Client: A phenylalanine sits on a strand of my target, bacterial small ribosomal subunit protein uS5, in a site mixing hydrophobic and charged residues. What suits that surface?

Target: MANTSRFSKPRQQRTDEFDQVIVDIARVTRVMAGGKRMRFRACVLVGDRKGRVGTAVAKGADVTLAVNKAATKARKQLINVPVVRETIPHRVDCKFGAARVMIKPAPKGTGVIAGGAMRLVFDLAGISNVVAKSLGSKNKINNVRATIEALKRLKHVEVKQPVGQKKQPKTDAPQPQPAVAIEQQP

Starting minibinder: DYHIRKLMRWLRRMLRKSERKGLPMAIEMIQSILQFLEEAEKHGWKVRLEVLRKMRRMVEELYEREANQ

Predicted structure:
Amino acid sequence: MANTSRFSKPRQQRTDEFDQVIVDIARVTRVMAGGKRMRFRACVLVGDRKGRVGTAVAKGADVTLAVNKAATKARKQLINVPVVRETIPHRVDCKFGAARVMIKPAPKGTGVIAGGAMRLVFDLAGISNVVAKSLGSKNKINNVRATIEALKRLKHVEVKQPVGQKKQPKTDAPQPQPAVAIEQQP
Amino acid sequence: DYHIRKLMRWLRRMLRKSERKGLPMAIEMIQSILQFLEEAEKHGWKVRLEVLRKMRRMVEELYEREANQ
Repeated sequence: MANTSRFSKPRQQRTDEFDQVIVDIARVTRVMAGGKRMRFRACVLVGDRKGRVGTAVAKGADVTLAVNKAATKARKQLINVPVVRETIPHRVDCKFGAARVMIKPAPKGTGVIAGGAMRLVFDLAGISNVVAKSLGSKNKINNVRATIEALKRLKHVEVKQPVGQKKQPKTDAPQPQPAVAIEQQP
Repeated sequence: DYHIRKLMRWLRRMLRKSERKGLPMAIEMIQSILQFLEEAEKHGWKVRLEVLRKMRRMVEELYEREANQ
């Protein structure tokens, strides 16, 4: 009758405003000597449509496990994109492995003009107007990673006011409360 | 959503075929994908049509390879 009840976590988790898109699923290895080990690889994008976006790849014994691990890892690897007037502030050309990408600003009304995998990144980051091209690899994962890398290279320039305001007033953007962010997922 | 349910119906048929022929690798892959699709519907995850098509191809290829041995 005894039992061990350690009730430690709420079952439901709240994914605060991050959307999750599965970019790719693949089987990674064939059966080896044991004959029974199937592994899956997942590439996931997450984003809040407010400038934060992340991607990760993970493996697991089943597809769901791989996807969940990738999503958790992606949330730990978020970047902040300096979205300005619904677009990015300047052009970037970037290589990542065999993938080469170019991203550049676009005026309001242009929309997202990009190849399929790159488009997902901009949508999840909340970039409404951008032009991008993939100039090398056809690999979706590499193109997503190259796009993320290009976005990391954007300059984070605060909006200038004519006079005086040269810094953000939120020096108290504390995250010293690890408990909140610590709703952590491994 | 319609495409996810369509793939799930096809996968259940393939699961029954794989079980009748005793194809353990096909069974495992099909069950893993079915479990994932059910979770994706519950949580509202977006799964591109391209990914769903790839899943179907992976199952077809594994089934045929295993069934012909």

Consultant: The structures and outcomes here are a model's predictions, plausible but unmeasured. The binder's second helix lies against target Met38, Phe40 and Val63. The following loop pairs its backbone with target Gln20 and Ile22, and the third helix covers target Ile25.

Client: The first design makes the binder swaps K46I and E50D. Loop residue Lys46 provides that pairing and touches target Val21, near the like-charged target Arg49. Glu50, in helix three, forms a salt bridge with target Lys140.

Consultant: It is far superior by the score and becomes the incumbent, the design that further swaps build on. Ile46 keeps the pairing and packing, and Asp50 keeps the bridge. Reduced repulsion or a better-fitting, shorter acid could help, but neither is isolated.

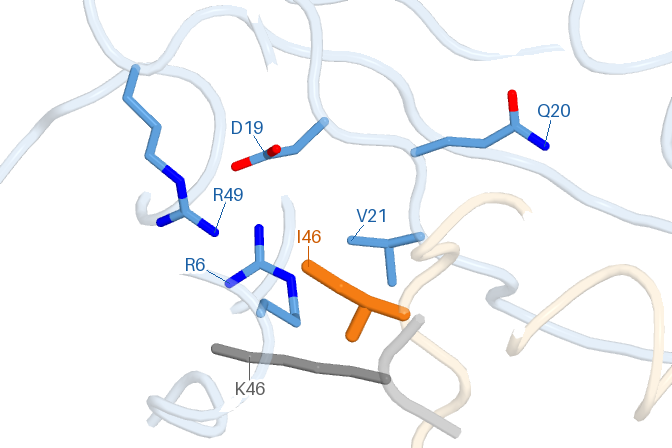
K46I beside target Gln20, Val21 and Arg49, with the old side chain gray, the new one orange and target residues blue. Here and below, any dashes link polar atoms that lie close in one sampled model; only those that persist from model to model count as bonds in the text.

Client: What about K54E and M55R in helix three? Lys54 bridges to target Asp24 and hydrogen-bonds to the backbone of target Ile25, which Met55 rests against.

Consultant: The calculation strongly disfavors them, and no reliable pose emerges. An acid facing target Asp24 and a charge on a hydrophobic patch are both plausible causes.

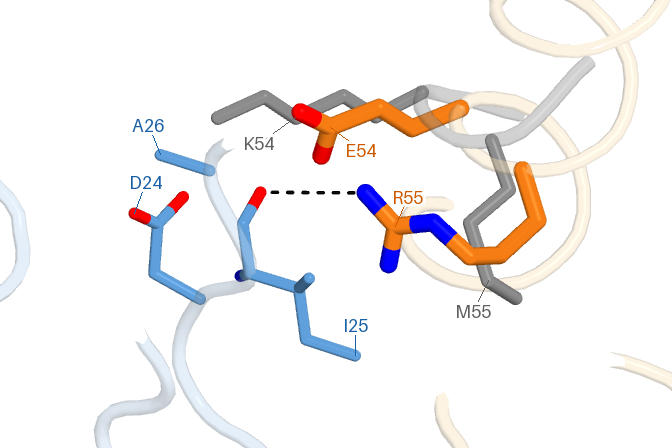
K54E and M55R near target Asp24, Ile25 and Ala26.

Client: And M25V with G44D? Met25, in helix two, touches target Met38, while loop residue Gly44 has no lasting contact.

Consultant: This design is far inferior by the score. Its placement is uncertain, so contacts cannot explain why. Valine may suit the helix poorly, or the loop may need glycine's flexibility.

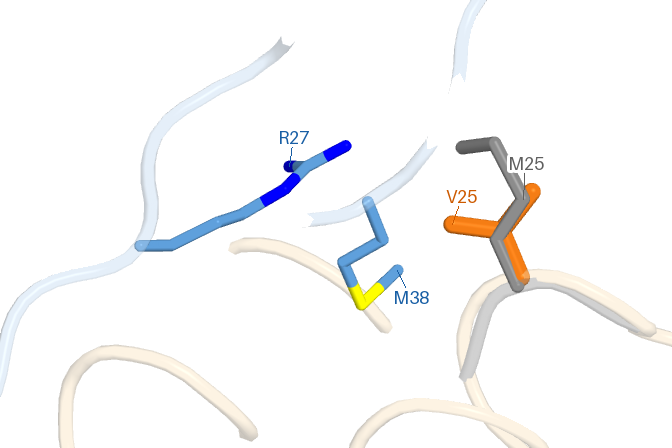
M25V laid onto the earlier pose, near target Arg27 and Met38.

Client: In the loop, how do I46S and V47M fare? Ile46 pairs with the target strand, and Val47 grazes target Ile22.

Consultant: They are computed to be unfavorable. The binder sits differently, with neither new residue steadily touching the target. Losing two beta-branched side chains may loosen the extended shape used for pairing.

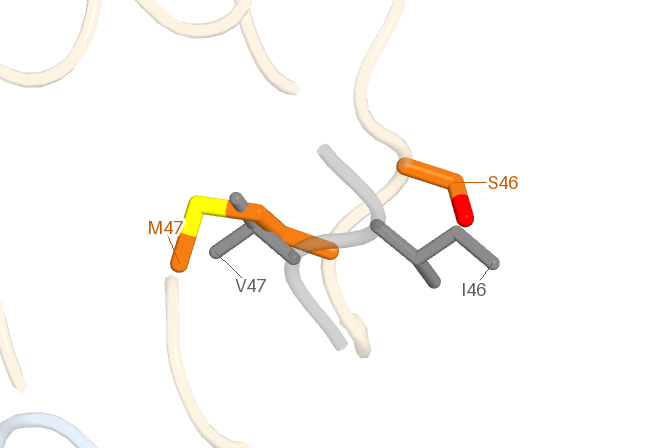
I46S and V47M, with the old binder laid onto the new pose.

Client: Take W45Y and K54R. Loop residue Trp45 lies against target Gln20 and Val67, and Lys54 holds target Asp24 and Ile25.

Consultant: The pair is heavily disfavored by the calculation and yields no dependable pose. Both swaps look conservative, but tyrosine may cover too little surface, or arginine may fit badly.

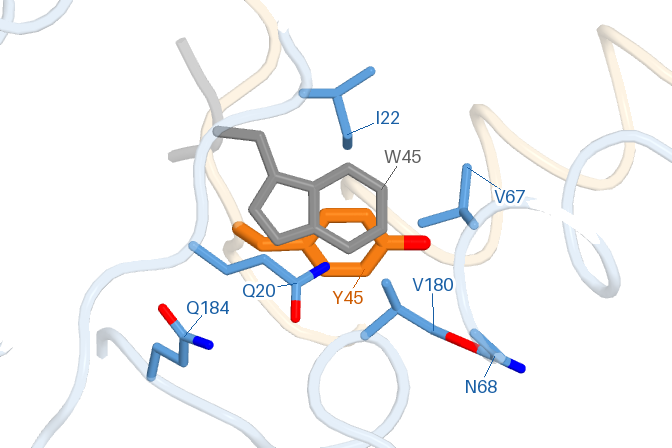
W45Y among target Gln20, Ile22, Val67 and Asn68.

Client: What of M25E and H43N, both in helix two? Met25 contacts target Met38, and His43 only brushes target Arg11.

Consultant: Strongly favored by the calculation, this becomes the incumbent. Glu25 forms a salt bridge with target Arg27, while Asn43 has no steady partner. The charge pairing is a likely reason, though H43N may contribute.

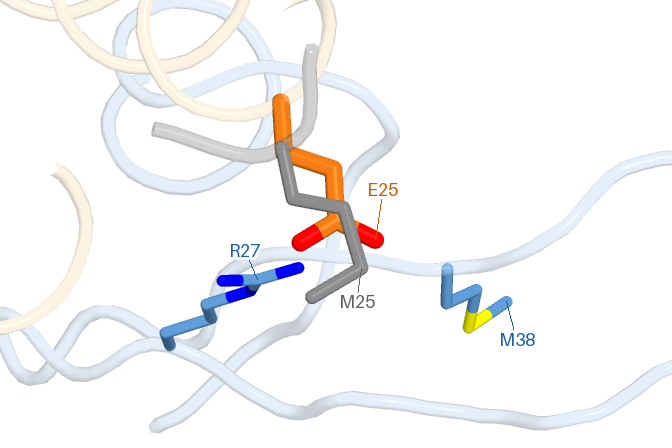
M25E beside target Arg27 and Met38.

Client: Consider Q35H with I46E. Gln35, in helix two, skims target Asp62 and Thr64. Ile46 now touches target Asp19 and Val21 alongside its backbone pairing.

Consultant: The score is about level, so the incumbent stays. His35 leans on target Thr64, and Glu46 retains the pairing and the contact with target Val21. Backbone hydrogen bonds need no particular side chain, which may explain the tolerance.

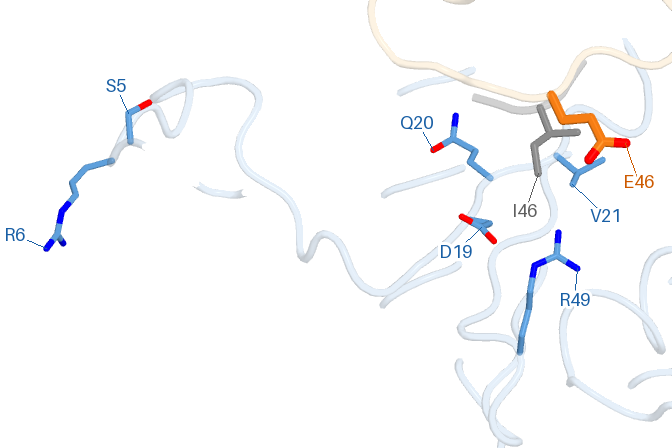
I46E near target Asp19, Gln20, Val21 and Arg49.

Client: And A40L with I46H? Ala40, in helix two, has no regular target contact, while Ile46 lies along the target strand.

Consultant: The calculation has no real preference, and neither is kept. Neither new residue holds a contact. Binder Trp45 gains target Val21 and Ile22, while binder Phe36 loses target Ile25 and trades its hydrogen bond to target Thr64 for packing. The gains may offset the lost pairing.

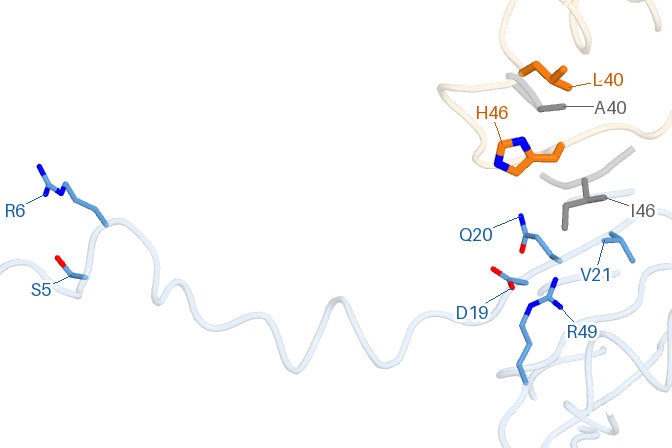
I46H and A40L, with target Asp19, Gln20 and Val21.

Client: How about E41L and R48P? Glu41, in helix two, has no stable target partner, and loop residue Arg48 rests on target Leu120.

Consultant: This is computed to be favorable and takes over as incumbent. Pro48 sits against target Val21, and binder Met58 reaches target Phe40. Proline may stiffen the loop usefully, or leucine may steady its helix.

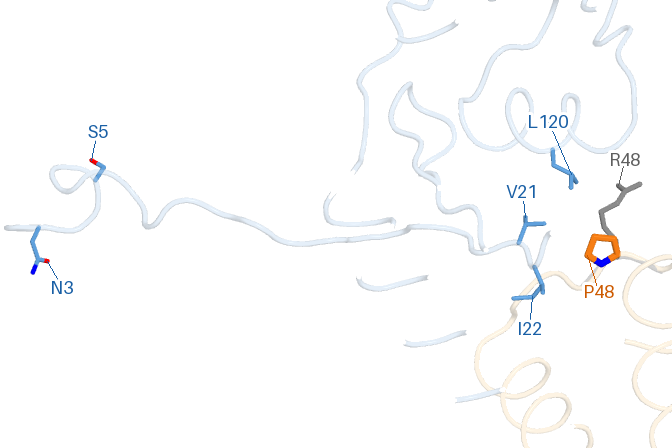
R48P near target Val21, Ile22 and Leu120.

Client: In helix two, what do S32E and E39D do? Ser32 touches target Phe40 and hydrogen-bonds to the backbone of target Val63. Glu39 just reaches target Thr64.

Consultant: The design is inferior by the score. Glu32 exchanges serine's contacts for target Asp62, and Asp39 hydrogen-bonds to target Thr64. Binder Phe36 loses its own bond to that threonine, and binder Met29 and Met58 leave target Phe40 and Ala26, respectively. A larger, acidic residue probably fits poorly beside the target's aspartate.

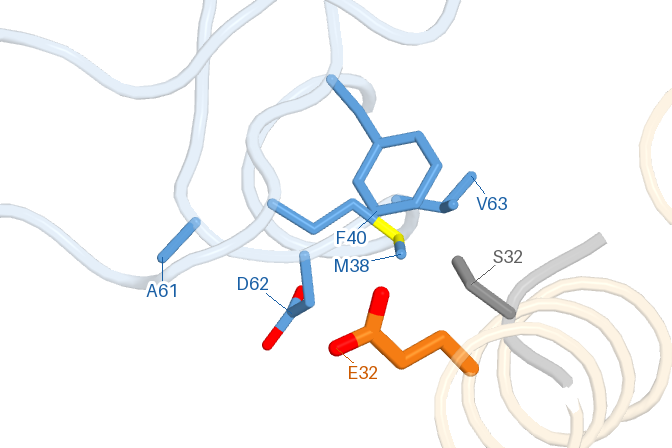
S32E among target Phe40, Asp62 and Val63.

Client: What happens with I46F and K54Y? Ile46 pairs with the strand and touches target Val21, while Lys54 bonds to target Asp24 and Ile25.

Consultant: The calculation disfavors them. Phe46 keeps the old contacts and adds target Phe7 and Leu120. Tyr54 lies on target Ile25 without lysine's polar bonds, and binder Met58 loses target Ala26. The bulky rings may disturb the fit despite the added packing.

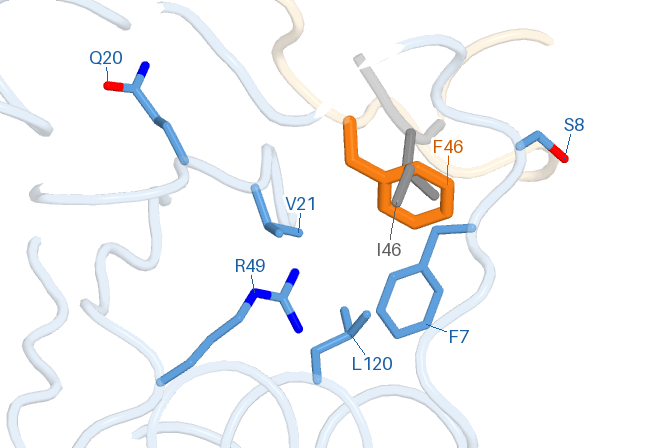
I46F near target Phe7, Val21 and Leu120.

Client: And Q31E with Q35H in helix two? Gln31 has no persistent contact, and Gln35 lightly touches target Asp62 and Thr64.

Consultant: They are computed to be roughly neutral, so the incumbent stands. Glu31 finds no partner, and His35 again meets target Thr64, apparently to little benefit.

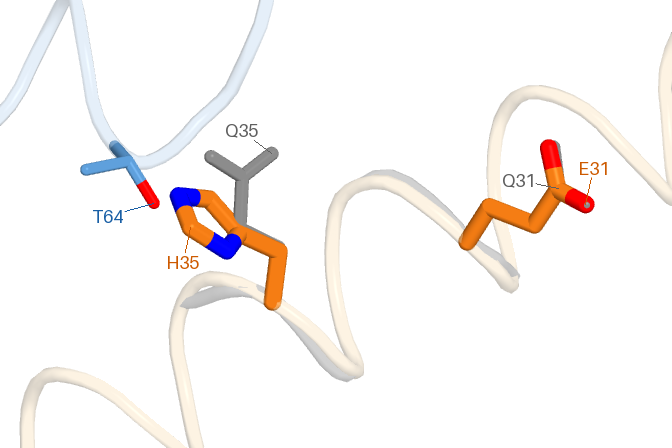
Q35H and Q31E with target Thr64, the old binder laid onto the new pose.

Client: Consider H3D and I46K. His3, in helix one, makes no steady contact, and Ile46 has its strand pairing and target Val21.

Consultant: The score hardly moves, and neither swap carries forward. Asp3 stays unengaged, and Lys46 keeps isoleucine's contacts. This hints that E50D mattered more in the first design, although the surrounding sequence now differs.

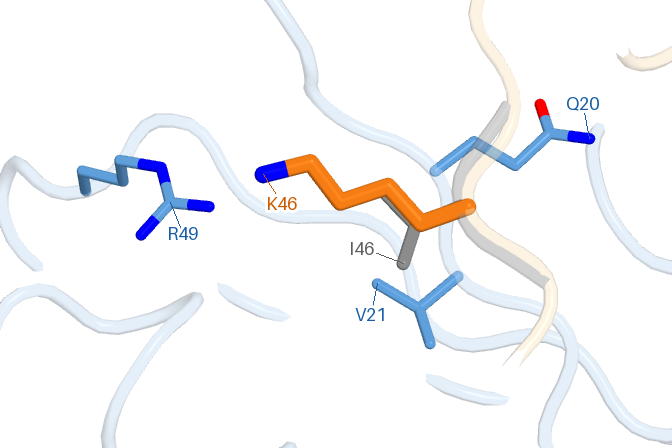
I46K beside target Gln20, Val21 and Arg49.

Client: What about Q35S and R65Q? Gln35 skirts target Asp62 and Thr64, while Arg65, in helix three, sits near the like-charged target Arg27.

Consultant: The calculation rates this about even with the incumbent, which remains. Ser35 grazes target Thr64, and Gln65 has no lasting contact. Any repulsion between the arginines seems to cost little.

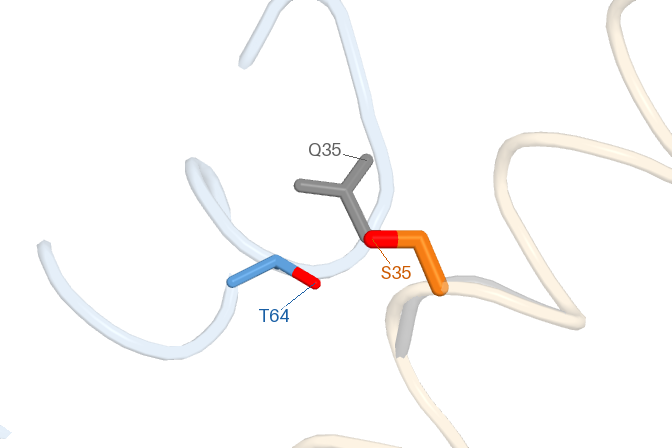
Q35S near target Thr64, with the old binder laid onto the new pose.

Client: And E39D with K54G? Glu39 brushes target Thr64, and Lys54 bonds to target Asp24 and Ile25.

Consultant: This is essentially a tie by the score, leaving the incumbent in place. Asp39 hydrogen-bonds to target Thr64, while Gly54 has no steady contact. Binder Phe36 loses its bond to that threonine, and binder Met58 leaves target Phe40. Binder Glu25, Pro48 and Val51 gain target Arg27, Leu120 and Ile22, respectively, perhaps compensating. The lysine's bridge thus looks dispensable here, so earlier setbacks may reflect the particular replacements or their companion swaps.

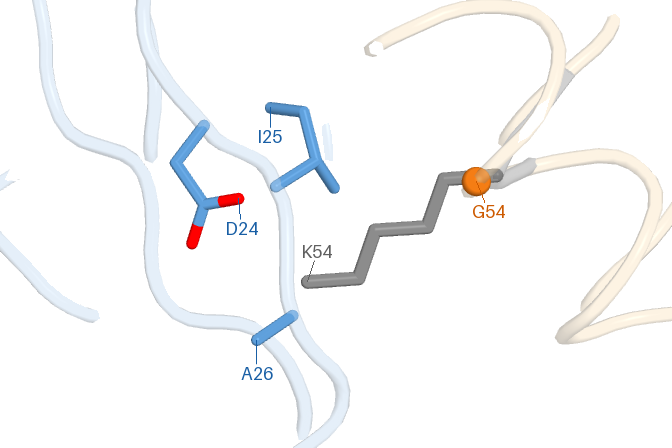
K54G near target Asp24, Ile25 and Ala26.

Client: Which design is best overall?

Consultant: The one carrying M25E, E41L, H43N, K46I, R48P and E50D. It is far superior to the start by the score, with a confidently predicted interface.

Its sequence: DYHIRKLMRWLRRMLRKSERKGLPEAIEMIQSILQFLEEALKNGWIVPLDVLRKMRRMVEELYEREANQ

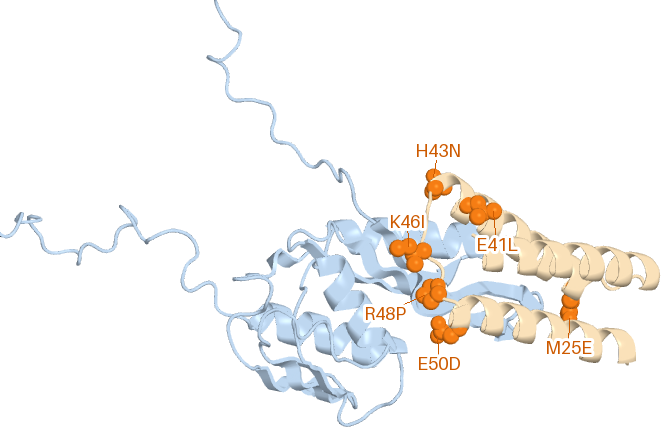
The whole final complex, with the target pale blue, the binder pale orange and side chains that differ from the start as orange spheres.

Client: So what does this target want from a binder?

Consultant: The predictions favor a hydrophobic face: binder Met29 and Met58 on target Phe40, binder Met55 on target Ile25, and aromatic binder Phe36 and Trp45 around target Val67, with a small, hydrogen-bonding residue at binder position 32. No swap tests these individually.

They also favor acids near the target's positive charges. Binder Asp50 meets target Lys140, and binder Glu25 meets target Lys36 in the final model or target Arg27 in some others. The preferred loop pairs its backbone with the target strand and carries Pro48. Binder positions 35 and 46 accept several side chains.

The changes to avoid, each disfavored as part of a pair, are valine at binder position 25, glutamate at 32, aspartate at 44, a smaller ring at 45, serine and methionine at 46 and 47, aromatics at both 46 and 54, glutamate or arginine at 54, and arginine at 55.